Client: The target is a helix-turn-helix domain-containing protein from Actinomycetes: MTDRLYSVEQVADLLGLHVRTVRSYVRDGKLPAARIGKQYRIAHDELEAFTGLPIPAPQPAEPADRHADVSCIVEIDGVDRGTADRITTLLTASAATRGHGDRPMRVETGYDPARSRLKVILLGGLADTARLLDYMDGVLAS

The starting design is a 90-residue minibinder: NNYHYNLTKKEKRIIRRMEDELDYLLEAVRRKARGEEDEGREVLSKEEALKEGKKFSDKILKEIPPEDTALLQIIETFFDFFKIQVERVQ

A model of the two together, with the target as the first chain:
Amino acid sequence: MTDRLYSVEQVADLLGLHVRTVRSYVRDGKLPAARIGKQYRIAHDELEAFTGLPIPAPQPAEPADRHADVSCIVEIDGVDRGTADRITTLLTASAATRGHGDRPMRVETGYDPARSRLKVILLGGLADTARLLDYMDGVLAS
Amino acid sequence: NNYHYNLTKKEKRIIRRMEDELDYLLEAVRRKARGEEDEGREVLSKEEALKEGKKFSDKILKEIPPEDTALLQIIETFFDFFKIQVERVQ
Repeated sequence: MTDRLYSVEQVADLLGLHVRTVRSYVRDGKLPAARIGKQYRIAHDELEAFTGLPIPAPQPAEPADRHADVSCIVEIDGVDRGTADRITTLLTASAATRGHGDRPMRVETGYDPARSRLKVILLGGLADTARLLDYMDGVLAS
Repeated sequence: NNYHYNLTKKEKRIIRRMEDELDYLLEAVRRKARGEEDEGREVLSKEEALKEGKKFSDKILKEIPPEDTALLQIIETFFDFFKIQVERVQ
């Protein structure tokens, strides 16, 4: 039993349909899909059920061997307690769902109310760290 | 301060589902703002994205026991942040 997941674009190619058509099937609930990241993913079994025909499973692409480890410190001045709490909640909760068993995403925060200063330490992979940096930027810009 | 949450695997999946859906909606707004309607990927107005995000947030909140106040607060924090992100799209 394959656990292959297909993008909307891959399904469109397999079925000879426009991507827009496949996307409407997903939106209307006719083709079950899950969101993973910023894209819909369709399970192999769901695709076979939708077509009524066996679909040969292509072998999944192997992930690249390259990786990057990030260690960074973010020090933020002029942050009230409410904003510091929002940042801490977003980062801590998101980090808890990320990383692999031997490469977790770690977040440590410390708030100094006397100085209105939040210190954040991020240890993790490149994509995870970039996402958490973006969260901080978004909160601070608001 | 120690902001460690003792989250179960189920709770972590709920948080990830919320985060992923909101990311999808936000990107659809950004694609519309960039004029990318004809590239085959979904676009949404700000109003559509806020409506869909609220609908999804309410669905997620119904899956959470009312006594799990920490998870409820986390989900609400993600939705509040999503609203800010959507409004900032130019």

Consultant: All structures and binding outcomes here are computed predictions, not measurements.

Client: How does the I84->V design bind compared with the starting one?

Consultant: It is predicted to bind more tightly and becomes the parent, the design that further edits build on. Both side chains, in the binder's third helix, rest against target S142, while binder Y5 gains a hydrogen bond to target T89. The smaller valine may simply fit better.

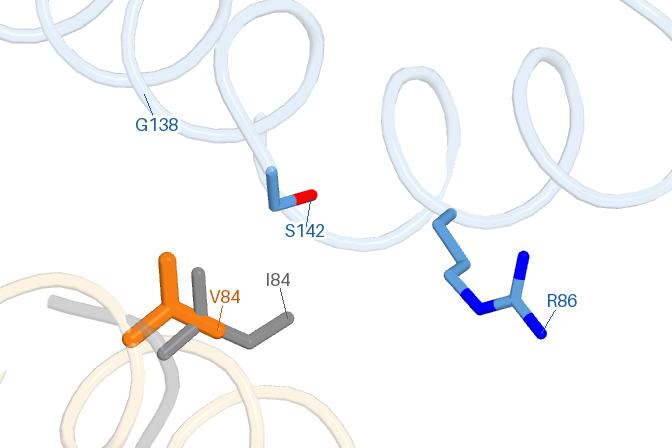
I84->V near target R86, G138 and S142, with the old side chain gray, the new one orange and target residues blue. Here and below, any dashes link polar atoms that lie close in one sampled model; the description keeps to bonds found in a majority of the models.

Client: Does N1->T/N2->R/Y5->N reduce binding?

Consultant: No, predicted binding holds, and the parent stays. In the binder's N-terminal loop, position 1 still grazes target T109, position 2 loses its faint contacts, and position 5 lets go of target T89 and T92. Those contacts appear dispensable.

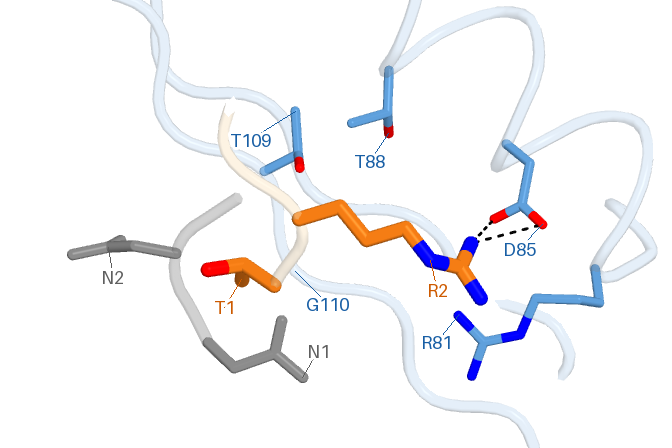
N1->T and N2->R near target R81, D85, T88, T109 and G110.

Client: Would you expect Y5->L/R16->N to bind less well than the parent?

Consultant: Yes, its predicted binding is much weaker. In the parent, binder Y5 touches target T89 and T92, while R16 in the first helix lies against target T97 and R98 and hydrogen-bonds to the T97 backbone. The variant cannot be placed reliably, so its contacts cannot tell us which edit matters.

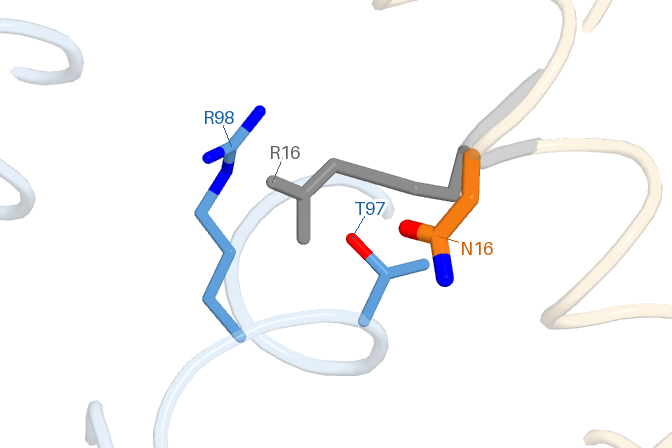
R16->N overlaid on the parent's pose, beside target T97 and R98.

Client: What does R41->K/F81->V do to binding?

Consultant: Improvement, predicted to be large, so both edits carry forward. In the third helix, V81 keeps phenylalanine's contacts with target Y135, G138 and V139 but leaves L90. The binder's loop residue K41 newly brushes target D13. The binder shifts, its T77 and D80 forming a hydrogen bond and a salt bridge with target R86, and its L7 meeting target A93. Less bulk at 81 may permit this reseating, though neither edit is tested alone.

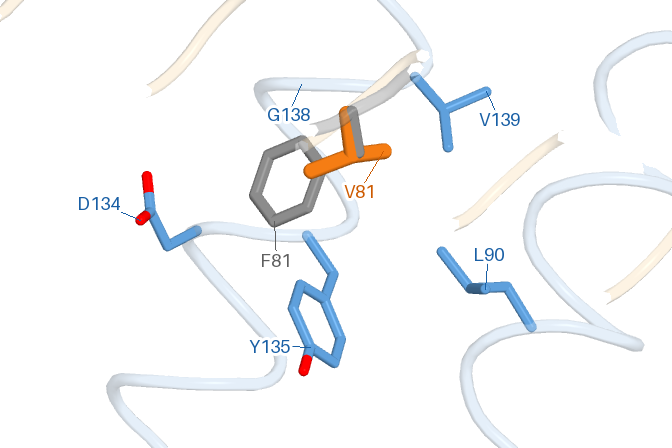
F81->V among target L90, D134, Y135, G138 and V139.

Client: Which way does R31->V/I74->V/F78->P shift affinity?

Consultant: Sharply downward, by prediction. Binder position 31, in the first helix, loses its salt bridge to target E9. In the third helix, V74 still meets target A93 and P78 still meets target L90 and Y135, but the pose moves and binder T77 loses its hydrogen bond to target R86. Proline may distort the helix, although the other edits could contribute.

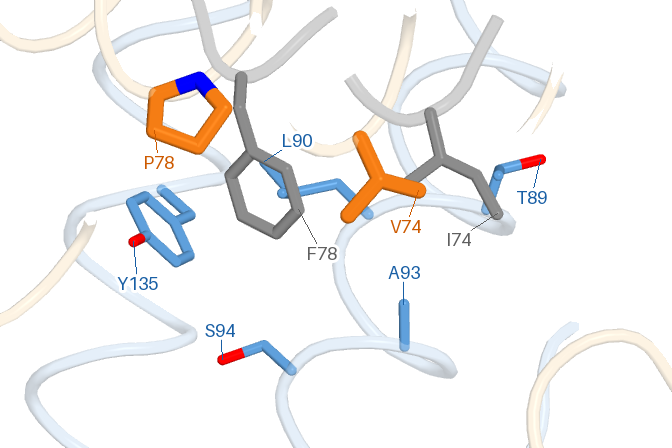
F78->P and I74->V near target T89, L90, A93, S94 and Y135.

Client: What's N1->T/E19->D likely to do to binding?

Consultant: It is predicted to diminish it greatly. Binder N1 only grazes target T109, whereas E19, in the first helix, hydrogen-bonds to target S94, T97 and Y135 and pairs with R98. Aspartate adds a salt bridge to target R131 but loses the T97 bond and the packing against S94 and Y135. I suspect that reach matters as well as charge.

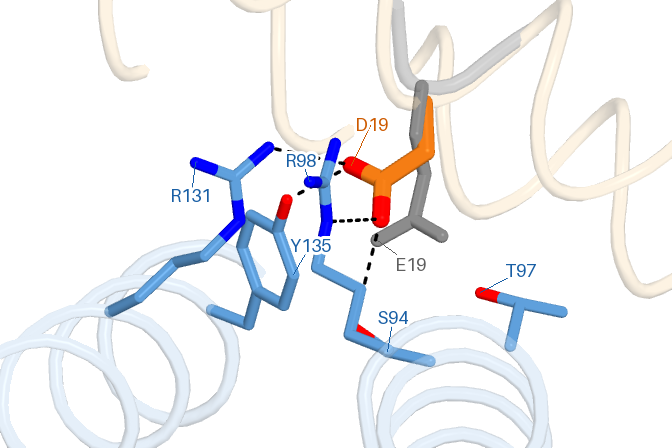
E19->D among target S94, T97, R98, R131 and Y135.

Client: How does Y3->I bind compared with the parent?

Consultant: It is predicted to bind about as well, and is not kept. The binder's loop tyrosine only skims target T89 and isoleucine makes no lasting contact, so there seems little to lose.

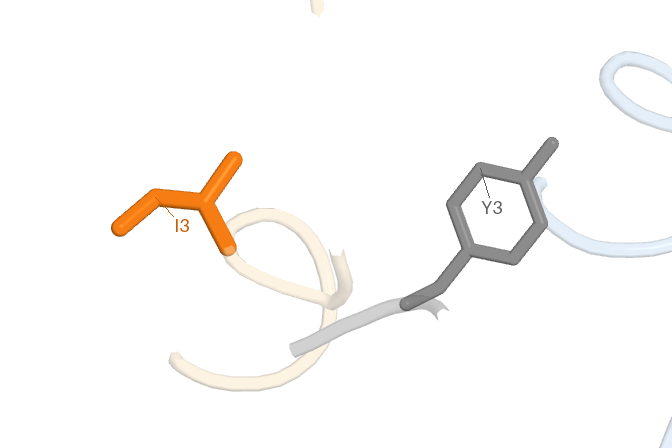
Y3->I, with no target residue close enough to draw.

Client: Does Y5->N/V81->S reduce binding?

Consultant: Yes, it greatly reduces predicted binding. Binder position 5 leaves target T92. S81 hydrogen-bonds to the backbone of target Y135 and still touches G138, but gives up valine's packing against Y135 and V139. Binder D23 also loses its salt bridge to target R131. A hydroxyl is plausibly a poor substitute for nonpolar contact on this patch.

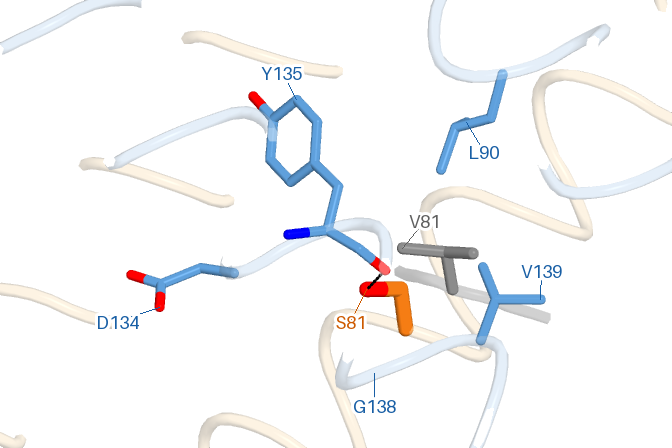
V81->S among target L90, D134, Y135, G138 and V139.

Client: Is E19->L expected to bind less well than the parent?

Consultant: Yes, it is predicted to bind far more weakly. Leucine still touches target S94, but cannot make glutamate's hydrogen bonds to S94, T97 and Y135 or its salt bridge to R98. As this edit stands alone, it is good evidence that this polar site favors the carboxylate.

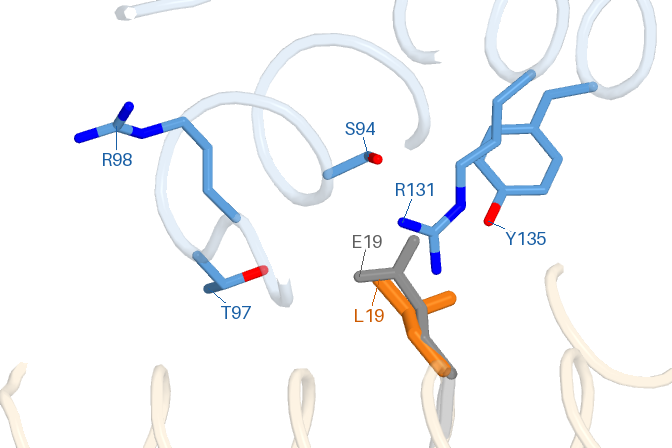
E19->L among target S94, T97, R98, R131 and Y135.

Client: What is the binding consequence of Y5->N alone?

Consultant: None is predicted, and the parent stays. The binder's loop loses its contact with target T92 at no evident cost. That points to V81->S as the damaging half of Y5->N/V81->S.

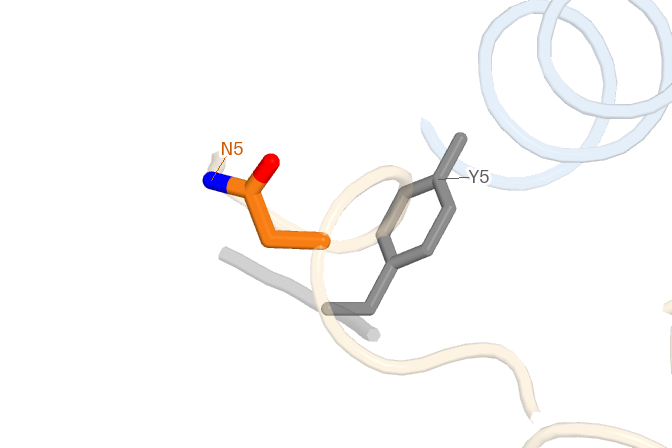
Y5->N, with no target residue near enough to show.

Client: In which direction does N1->Q/Y3->F move affinity?

Consultant: Neither; computed affinity is about the same, so the edits are dropped. Binder Q1 loses a faint touch on target T109, while F3 settles against target T89 and T92 as the pose shifts. Added contact does not necessarily make a better design.

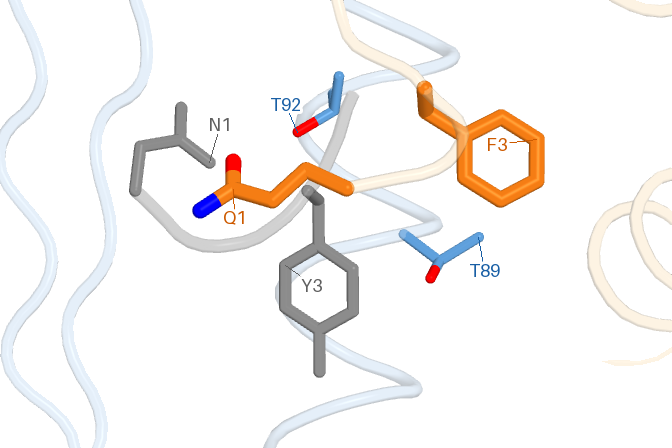
Y3->F and N1->Q with target T89 and T92.

Client: What's F78->M/V81->K likely to do?

Consultant: It is predicted to weaken binding severely. The parent's F78 and V81 together cover target L90, Y135, G138 and V139, and the variant has no dependable placement. Burying a charged lysine on that largely nonpolar surface could be costly, but the methionine's share is unknown.

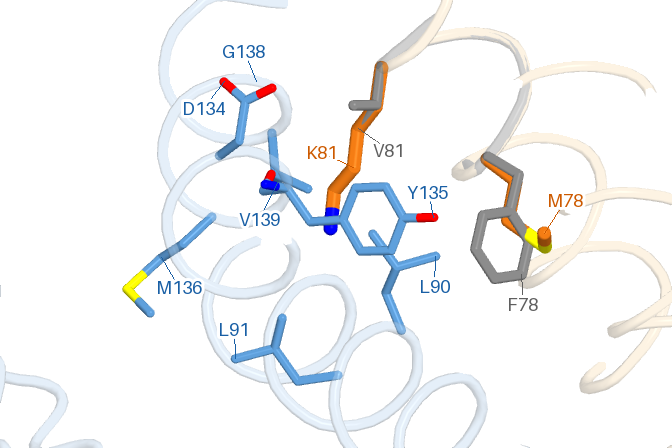
V81->K and F78->M overlaid on the parent's pose, near target L90, L91, Y135, G138 and V139.

Client: How does E19->A/E21->K/Y24->E compare with the parent?

Consultant: It is modelled to bind more weakly. All three edits lie in the first helix. Alanine loses the glutamate's polar network and merely brushes target R131 and Y135. Binder position 21 has no stable contact either way, and 24 loses a light touch on target R23. The loss at 19 is the likeliest cause, though the pose also moves.

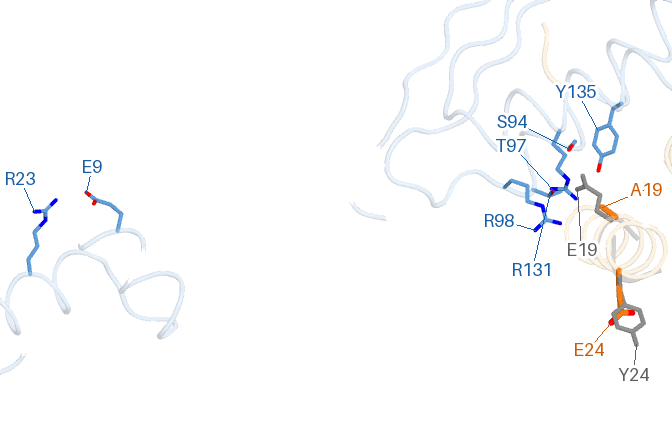
E19->A and Y24->E with target E9, R23, S94, T97, R98, R131 and Y135.

Client: Does Y5->R/E21->D/D80->P reduce binding?

Consultant: Yes, predicted binding falls. Binder position 5 leaves target T92, and 21 stays out of contact. In the third helix, P80 forfeits the salt bridge to target R86. The binder shifts, also losing its T77 hydrogen bond to R86 and its L7 and I74 contacts with target A93. Lost charge pairing and strain from proline are both plausible causes.

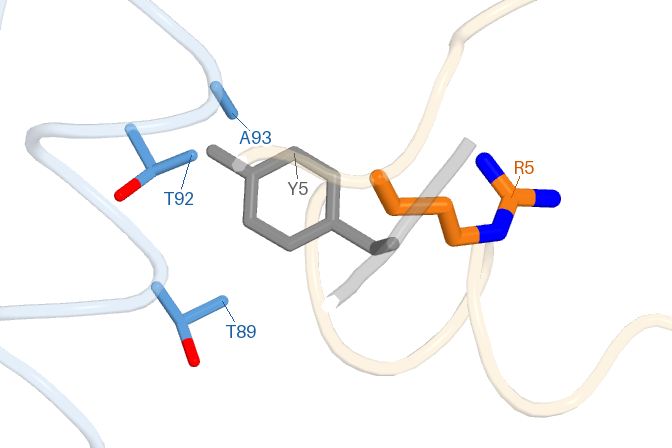
Y5->R near target T89, T92 and A93.

Client: Would you expect E21->A/E39->K to bind less well?

Consultant: No, comparable binding is expected, and the parent is unchanged. In a shifted pose, binder A21 meets target I36, where glutamate has no steady partner. Loop position 39 stays off the target. Neither glutamate seems essential here.

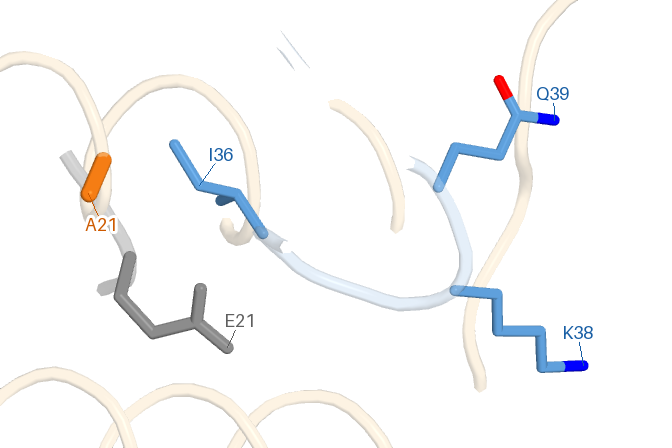
E21->A near target I36, K38 and Q39.

Client: Briefly, what is the effect of R16->M on binding?

Consultant: Essentially none is predicted, so arginine stays. Methionine loses the hydrogen bond to the backbone of target T97 but still lies against that residue. A long side chain may be enough here, something the asparagine in Y5->L/R16->N lacks.

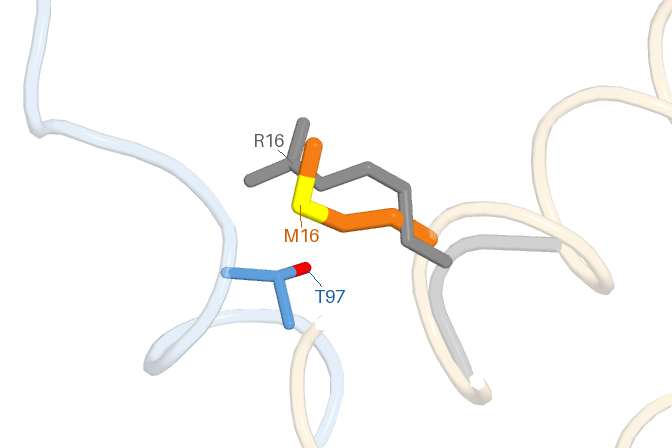
R16->M beside target T97.

Client: Which way does V84->M shift affinity?

Consultant: Downward; predicted affinity drops steeply. Valine sits against target G138 and A141, whereas methionine meets A141 and S142 and leaves G138. Since valine also outranks isoleucine, I infer that a compact side chain suits the close approach that glycine allows.

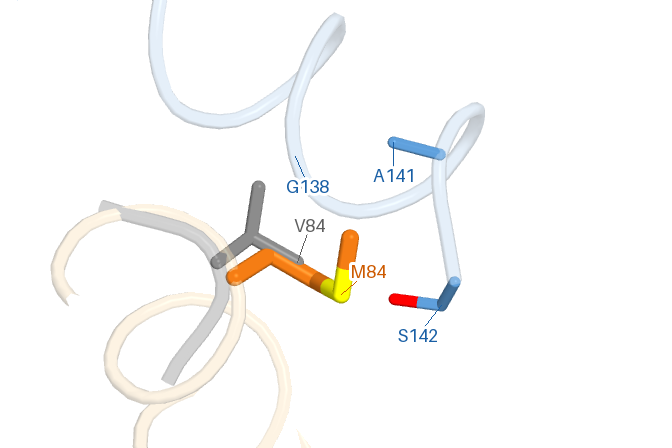
V84->M beside target G138, A141 and S142.

Client: What's Y5->L/G40->Y/F78->L likely to do to binding?

Consultant: It is predicted to enhance it, and this design becomes the parent. The binder's loop residue G40 only grazes target H18, but Y40 lies against target F50, hydrogen-bonds to that residue's backbone, and uses its own backbone to bond with target Y25. Binder L5 touches target A93 as well as T92, and L78 keeps the contacts with target L90 and Y135. The new foothold at 40 may explain the gain, but no design isolates it.

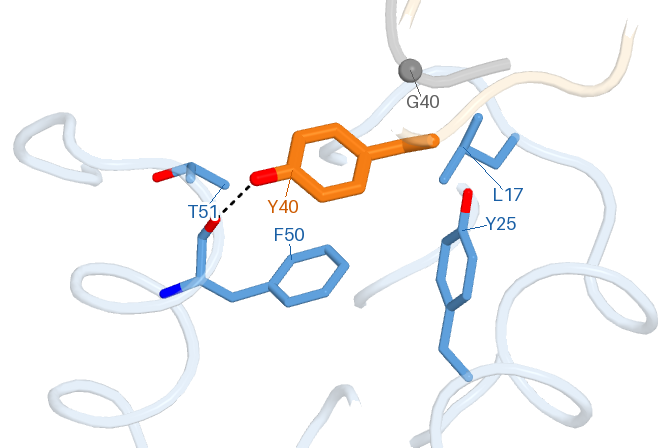
G40->Y near target L17, Y25, F50 and T51.

Client: How does R16->K/V81->K bind compared with that parent?

Consultant: Far more weakly, the predictions say. The parent's R16 touches target T97 and R98, and its V81 touches target Y135, G138 and V139; the variant finds no trustworthy pose. Both designs with lysine at 81 fare this way, which suggests that the patch resists it, though each carries another edit.

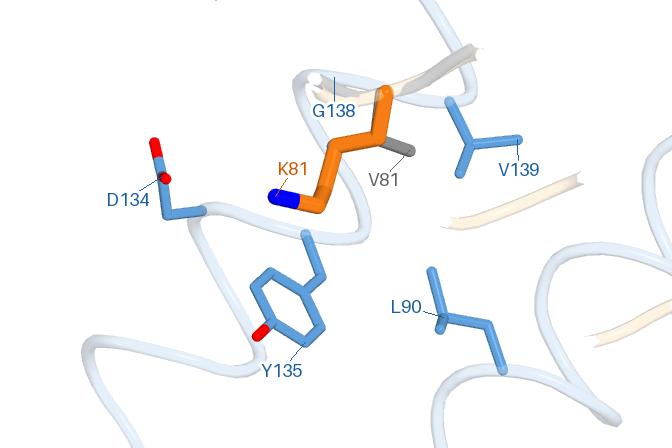
V81->K with target L90, D134, Y135, G138 and V139.

Client: Which design is best overall?

Consultant: The one carrying Y5->L/G40->Y/R41->K/F78->L/F81->V/I84->V, with a confidently modelled interface and far better predicted binding than the start: NNYHLNLTKKEKRIIRRMEDELDYLLEAVRRKARGEEDEYKEVLSKEEALKEGKKFSDKILKEIPPEDTALLQIIETLFDVFKVQVERVQ

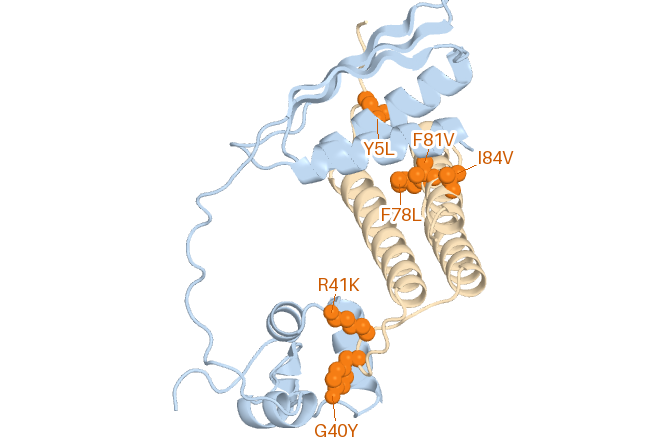
The final complex, with the target pale blue, the binder pale orange and side chains that differ from the start as orange spheres.

Client: So what does this target want from a binder?

Consultant: In the binder's third helix, the predictions favor compact nonpolar side chains: valine at 81 against target Y135, G138 and V139, and valine at 84 against G138 and A141. Leucine or phenylalanine at binder position 78 covers target L90 and Y135, while binder T77 and D80 provide polar partners for target R86.

In the first helix, they favor glutamate at 19, reaching target S94, R98 and Y135, and accept arginine or methionine at 16. A tyrosine at loop position 40 may add a hold on target F50, while the binder's N-terminal loop tolerates a range of edits.

They argue against shortening binder E19 or removing its charge, putting a polar or charged residue at 81, and lengthening the side chain at 84. Proline in the third helix also looks best avoided, though it only appears alongside other edits.